User: Which surface of this bacterial ASCH domain-containing protein does the 68-residue minibinder cover?

Target: MSALDIPEIVRAQMMNPLFIPLKTEYFDSFADGSKREELRVYGPRWNEKTCPVGRKVTLSKGYGKRHRMAGIVTKFKRQHGETFGSTYQAAILECYGTLDIWIACIQVKLEKQGNING

Starting binder: QFTRQDVVDIYLHVLDENGGKPVSRVEDPENGISLYLRDGTLELRDRDGNVVTLSPEEVEAVREMYRQ

Computed backbone of the complex, before any changes:
């Protein structure tokens, strides 16, 4: 990508922020920097059109507004459940009942520290 | 205060979690939030008793966005 590819990034930045509600454990892991990628079921909500590089992201502790962090999509890939390591496969099976499923891997970079060190 | 866009964002996530199927009630007790779908109208009620609604037309539009 070069500076001449600015239109795609500008277009992504003009979209409403992508809302990613997270369980507290995973939200806190993003906040402390140990987690930089979210895994969701690839589909209508999580795909190349909804998660373009440059789109703003709102990471949220559940559906509330008390604990949110702003970020940006820095990378997106689609990965089949059978290709993950055993720990991730166990989580995929627990959540979705099958490894024959495509996973949206959404890399997010935080724009700002929140008011909470966490 | 939740905006109508907040409710749209939340409902899209609820639809995704349930494979696109209608869900009549969703609770987020940690945040004191409930969503209710009744007669096609979606209602978000917060901890303070504030209510934000989506009309049946808006609810169907969100479902269509999900099905895209």
């Amino acid at each position: 990508m070069s500076a001449l590819d600015i239109p795609e990034i500008v277009r992504a930045q003009m979209m409403n922020p992508l809302f990613i509600p997270l369980k507290t454990e995973y939200f806190d892991s993003f906040a402390d920097g140990s987690k930089r990628e979210e895994l969701r079921v690839y589909g209508p909500r999580w795909n190349e059109k909804t998660c373009p590089v440059g789109r703003k992201v709102t990471l949220s502790k559940g559906y509330g507004k008390r604990h949110r962090m702003a970020g940006i999509v820095t990378k997106f890939k689609r990965q089949h459940g059978e290709t993950f390591g055993s720990t991730y496969q166990a989580a995929i099976l627990e959540c979705y009942g099958t490894l024959d499923i495509w996973i949206a891997c959404i890399q997010v970079k935080l724009e700002k520290q929140g008011n909470i060190n966490g | 205060q939740f905006t109508r866009q907040d409710v749209v964002d939340i409902y899209l996530h609820v639809l995704d979690e349930n494979g696109g199927k209608p869900v009549s009630r969703v609770e987020d007790p940690e945040n004191g939030i409930s969503l209710y779908l009744r007669d096609g109208t979606l209602e978000l009620r917060d901890r303070d008793g504030n209510v934000v609604t989506l009309s049946p037309e808006e609810v169907e539009a969100v479902r269509e966005m999900y099905r895209q």

Expert: It covers the target's G62–R66 loop, nearby strand residues F19, P21, R40 and R68, and another loop at P44–W46. The surface mixes aromatic rings with positive charges, and the binder meets it mainly through its first helix, helped by loops and strands. All structures and effects here come from comparing computed models of the interface, and none is measured.

User: The first trial combines D6S and D16S in the binder's first helix. What happens?

Expert: The pair is predicted to weaken binding greatly. In the starting design, D6 forms salt bridges with the target's K65 and R68, while D16 lies against R45 and hydrogen-bonds to W46. The variant has no reliable placement, and this trial cannot separate the two mutations.

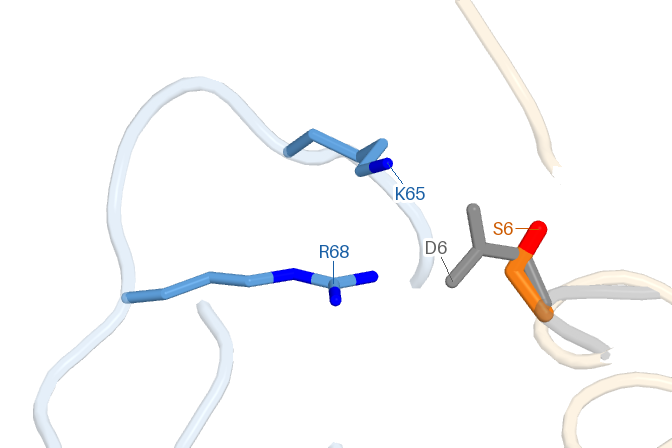
D6S near target K65 and R68, with the old side chain gray, the new one orange and target residues blue. In every panel, a dashed line is a polar contact in that particular model; the text counts only contacts that most of the models share.

User: What about N31E, in a binder loop?

Expert: It is computed to be favorable and becomes the working design. Asparagine rests against the target's G64. Glutamate keeps that contact and adds a salt bridge to R66, a plausible source of the gain, although binder D28 stops leaning on target Y63.

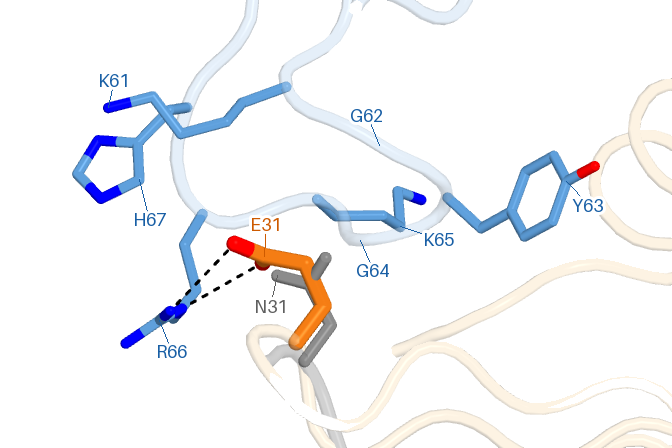
N31E beside the target's K61–H67 stretch.

User: And reversing that charge with E31K?

Expert: Lysine underperforms badly in silico. The salt bridge to target R66 is no longer possible, and the binder has no dependable pose, probably because two positive side chains would face each other.

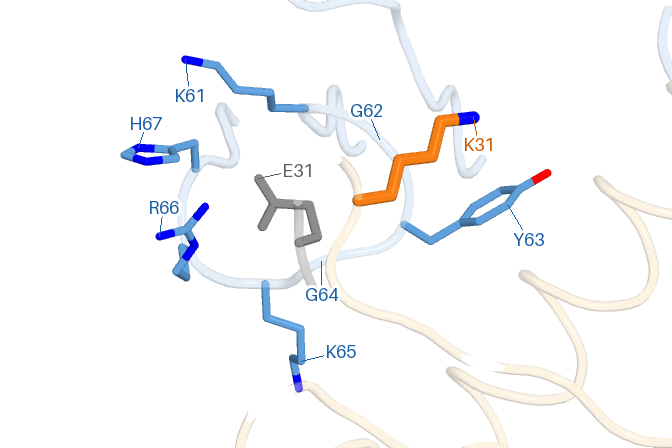
E31K with target residues K61 through H67.

User: How does a small neutral residue, E31S, fare?

Expert: It is predicted to diminish binding sharply. Serine only grazes the target's Y63 and G64, and R66 loses both the salt bridge and a backbone hydrogen bond involving binder E30. D28 regains its Y63 contact, but serine seems too short to hold this loop.

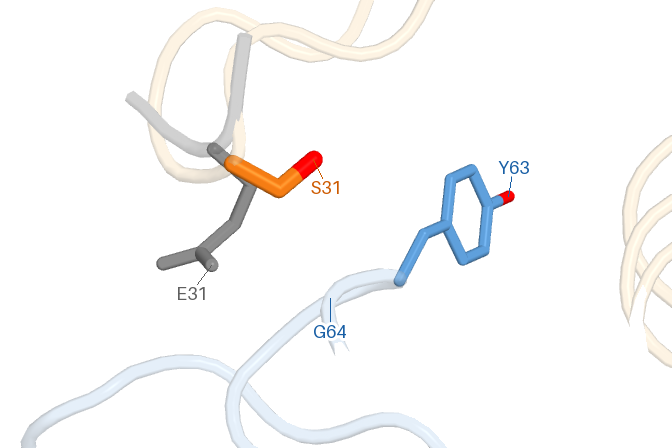
E31S near target Y63 and G64.

User: What does I33Q do on the binder's second strand?

Expert: It is predicted to destabilize the complex severely. Isoleucine sits against the target's Y63, whereas with glutamine the binder's position is uncertain. A polar amide is probably a poor substitute for hydrocarbon beside that ring.

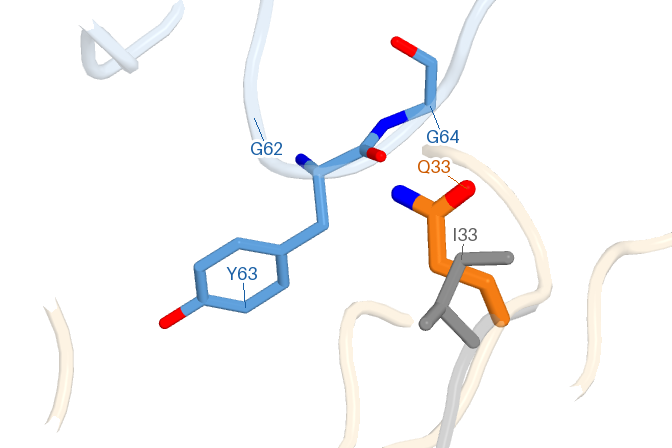
I33Q alongside target G62, Y63 and G64.

User: And I10T, in the first helix?

Expert: The computed effect is strongly unfavorable. Isoleucine spans two target aromatics, F19 and Y63, while the smaller, more polar threonine reaches only Y63. This suggests the position needs enough nonpolar bulk to touch both.

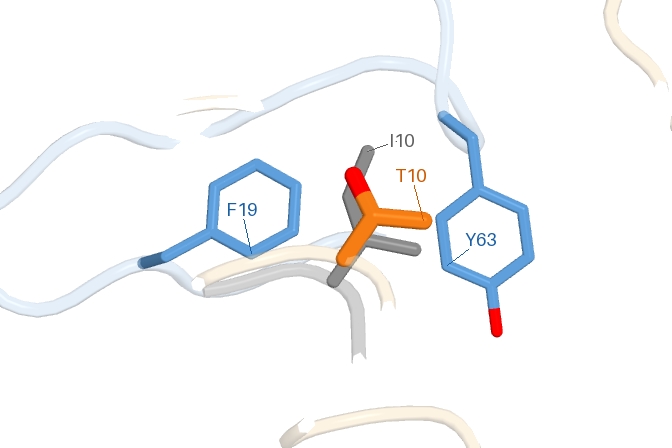
I10T with target F19 and Y63.

User: Binder R47 sits in a loop near target R66. What comes of R47E?

Expert: It underperforms in silico, so arginine stays. Glutamate replaces a like-charge encounter with a salt bridge to R66, and binder E31 gains contact with target K61. These contacts look helpful and do not explain the result.

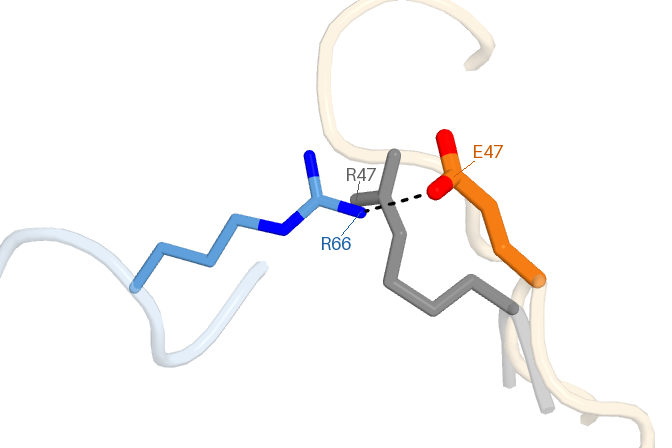
R47E next to target R66.

User: Suppose Q1M and I33Y are made together?

Expert: They are predicted to weaken binding by a wide margin. Binder Q1 has a backbone hydrogen bond with the target's K65, and I33 touches Y63, but the variant yields no trustworthy arrangement. Tyrosine may be too bulky here, though either mutation could be responsible.

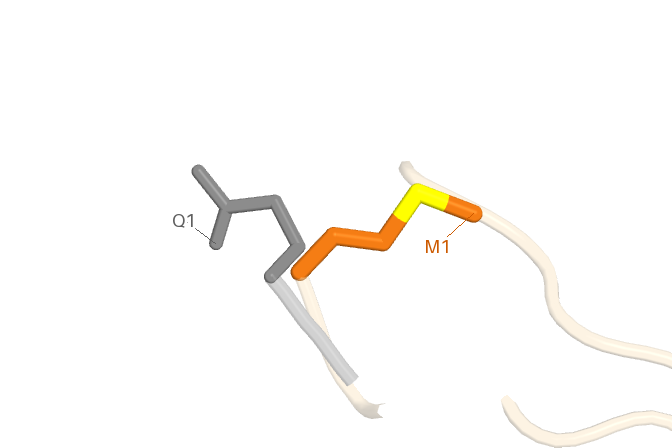
Q1M, with no target residue close enough to be drawn.

User: What does D6S do by itself?

Expert: Alone, it is computed to be highly unfavorable. The salt bridges to target K65 and R68 disappear, and serine makes no consistent contact. This mutation could therefore have been enough to account for the first trial's result.

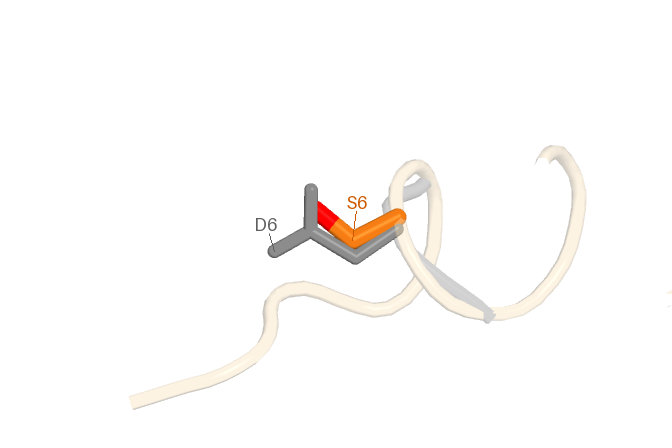
D6S, with no target residue within drawing range.

User: How about F2E, near the binder's N-terminus?

Expert: The prediction is for greatly diminished binding. Phenylalanine covers the target's G64 and K65. Glutamate still touches K65 and forms a salt bridge to R68, but the G64 contact and binder Q1's hydrogen bond to K65 are lost. The ring's broad surface appears more valuable than another charge pair.

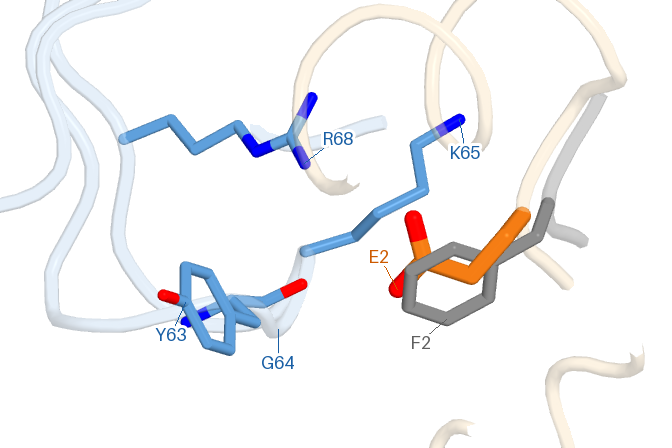
F2E with target Y63, G64, K65 and R68.

User: What happens with I33V?

Expert: Valine is predicted to stabilize the complex and is carried into the working design. Like isoleucine, it rests on target Y63, and binder D28 now settles against that residue again. Removing one carbon may allow a closer fit while keeping the site nonpolar.

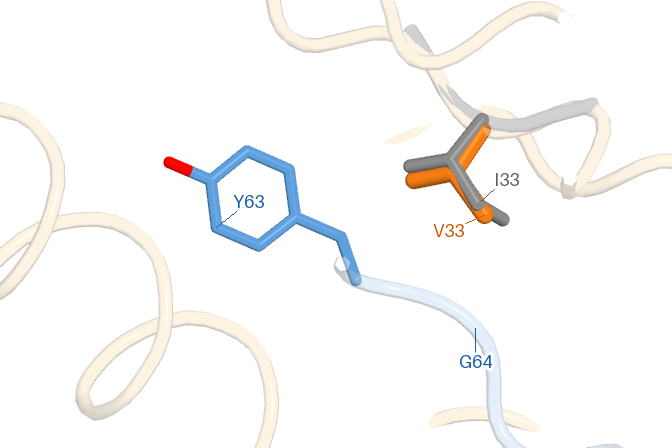
I33V beside target Y63 and G64.

User: And F2L together with E31F?

Expert: In silico, this pair underperforms heavily. Leucine merely brushes the target's Y63 and K65, losing the contact phenylalanine has with G64. F31 lies against K61 and G62 but cannot pair with R66, which also loses its hydrogen bond with binder E30 and gains a salt bridge to binder D48. Neither mutation's share is isolated.

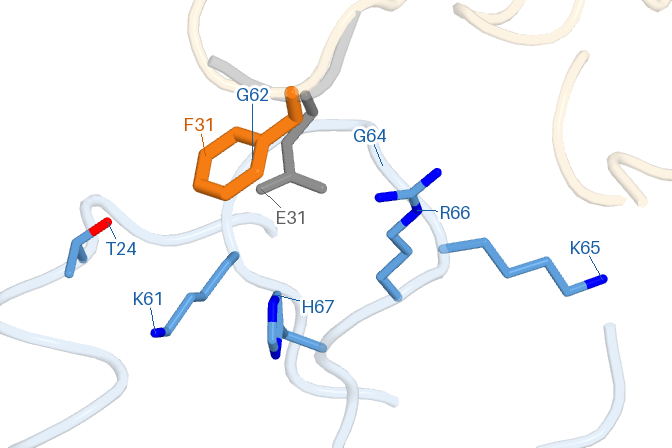
E31F among target T24, K61, G62 and G64–H67.

User: What about a hydrophobic residue, D6V?

Expert: A large destabilization of the complex is predicted. Valine cannot replace aspartate's salt bridges to target K65 and R68, and no convincing pose emerges. Together with the serine result, this points to a need for negative charge.

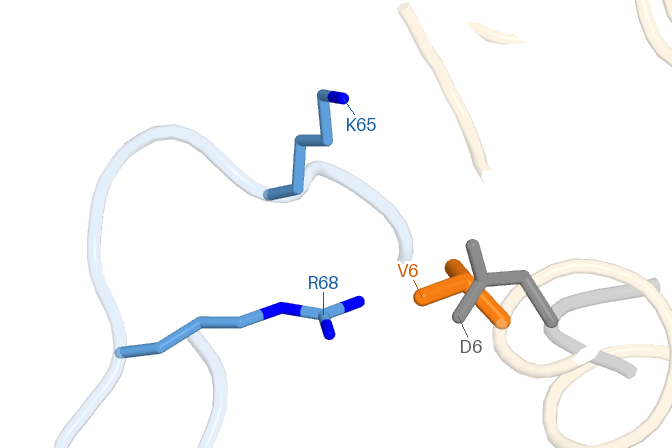
D6V near target K65 and R68.

User: How do H13D and D16S fare together?

Expert: They are predicted to boost binding, and both join the working design. D13 keeps histidine's contacts with target P21 and Y63, including the hydrogen bond to Y63, and turns the hydrogen bond with R40 into a salt bridge. S16 preserves the R45 contact and W46 hydrogen bond, while binder D6 loses its bridge to R68. The new charge pair is an appealing explanation, but neither mutation is tested alone.

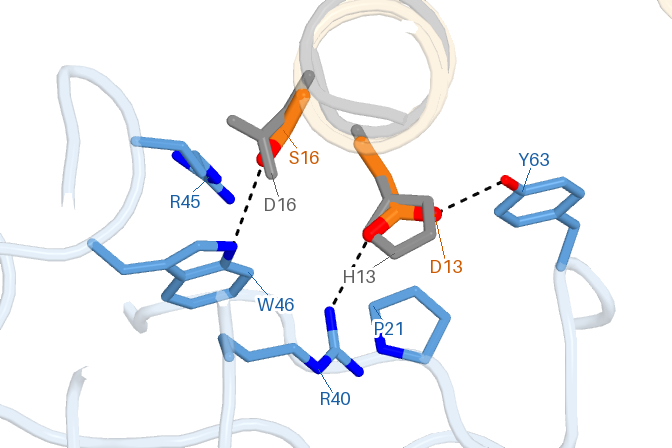
H13D and D16S with target P21, R40, R45, W46 and Y63.

User: What follows from V14I, in the same helix?

Expert: Predicted binding is essentially unchanged, so valine stays. Both side chains touch the target's Y63, and the variant adds a contact from binder V26 to that residue. An extra carbon seems to be tolerated without benefit.

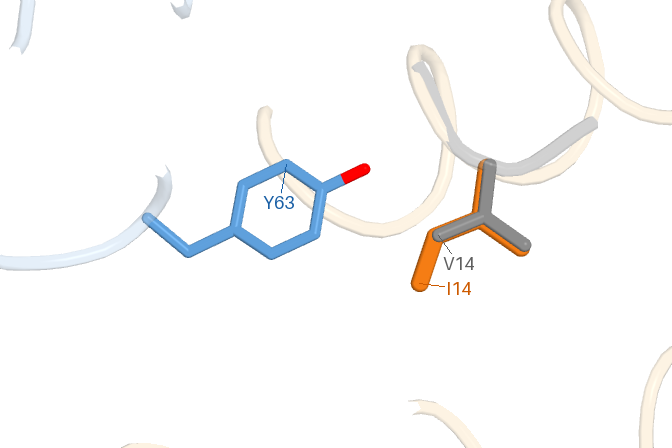
V14I against target Y63.

User: And L12M combined with E31D?

Expert: The combination is computed to be very unfavorable. Methionine keeps leucine's contact with target R45. Aspartate retains G64 and the R66 salt bridge but misses K61, which glutamate touches in the working design. Binder V33 also leaves Y63, while E17 gains a bridge to target R40. Aspartate's shorter reach may matter, though methionine could contribute too.

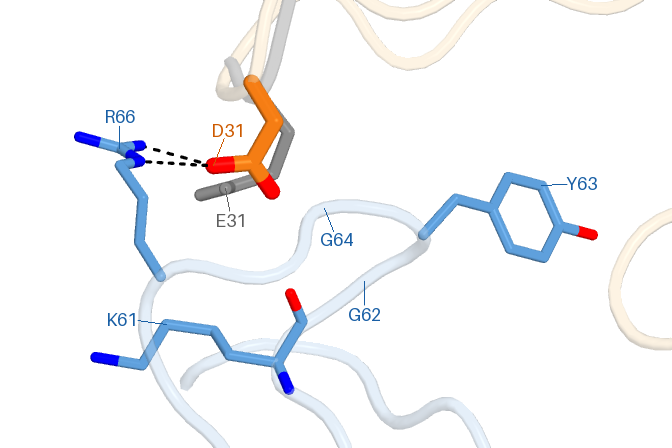
E31D with target K61–G64 and R66.

User: What does V14F do?

Expert: It is predicted to weaken binding markedly. Valine sits firmly against target Y63, but phenylalanine scarcely meets it, and a new salt bridge from binder E17 to target R40 does not compensate. The ring is probably too large for a space that accepts valine or isoleucine.

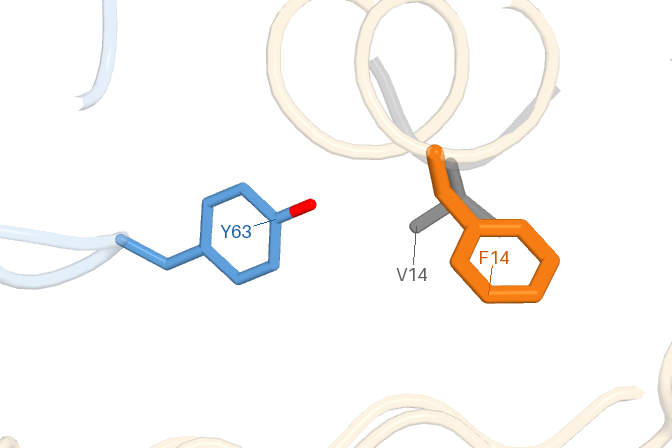
V14F near target Y63.

User: Which design is best overall?

Expert: The one carrying H13D, D16S, N31E and I33V, which far outperforms the starting design in silico and has a confidently modelled interface.

Final binder: QFTRQDVVDIYLDVLSENGGKPVSRVEDPEEGVSLYLRDGTLELRDRDGNVVTLSPEEVEAVREMYRQ

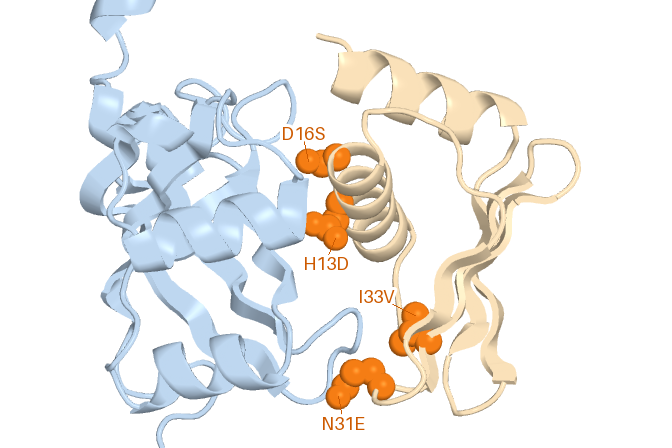
The final complex, with the target pale blue, the binder pale orange and side chains that differ from the start as orange spheres.

User: What does this target want from a binder?

Expert: The predictions favor a snug nonpolar setting for the target's Y63: isoleucine at binder position 10, also reaching F19, valine or isoleucine at 14, and valine at 33. Phenylalanine at 2 covers target G64 and K65.

Around that center they favor well-placed acids, with binder D6 facing K65 and E31 facing R66. D13, facing R40, is favored in combination with S16, which hydrogen-bonds to W46.

They argue against polar replacements at binder positions 10 and 33, a bulky ring at 14, and removing the negative charge at 6 or 31. Acids do not help everywhere on this positive surface: glutamate at 2 or 47 forms a salt bridge yet is predicted to weaken binding.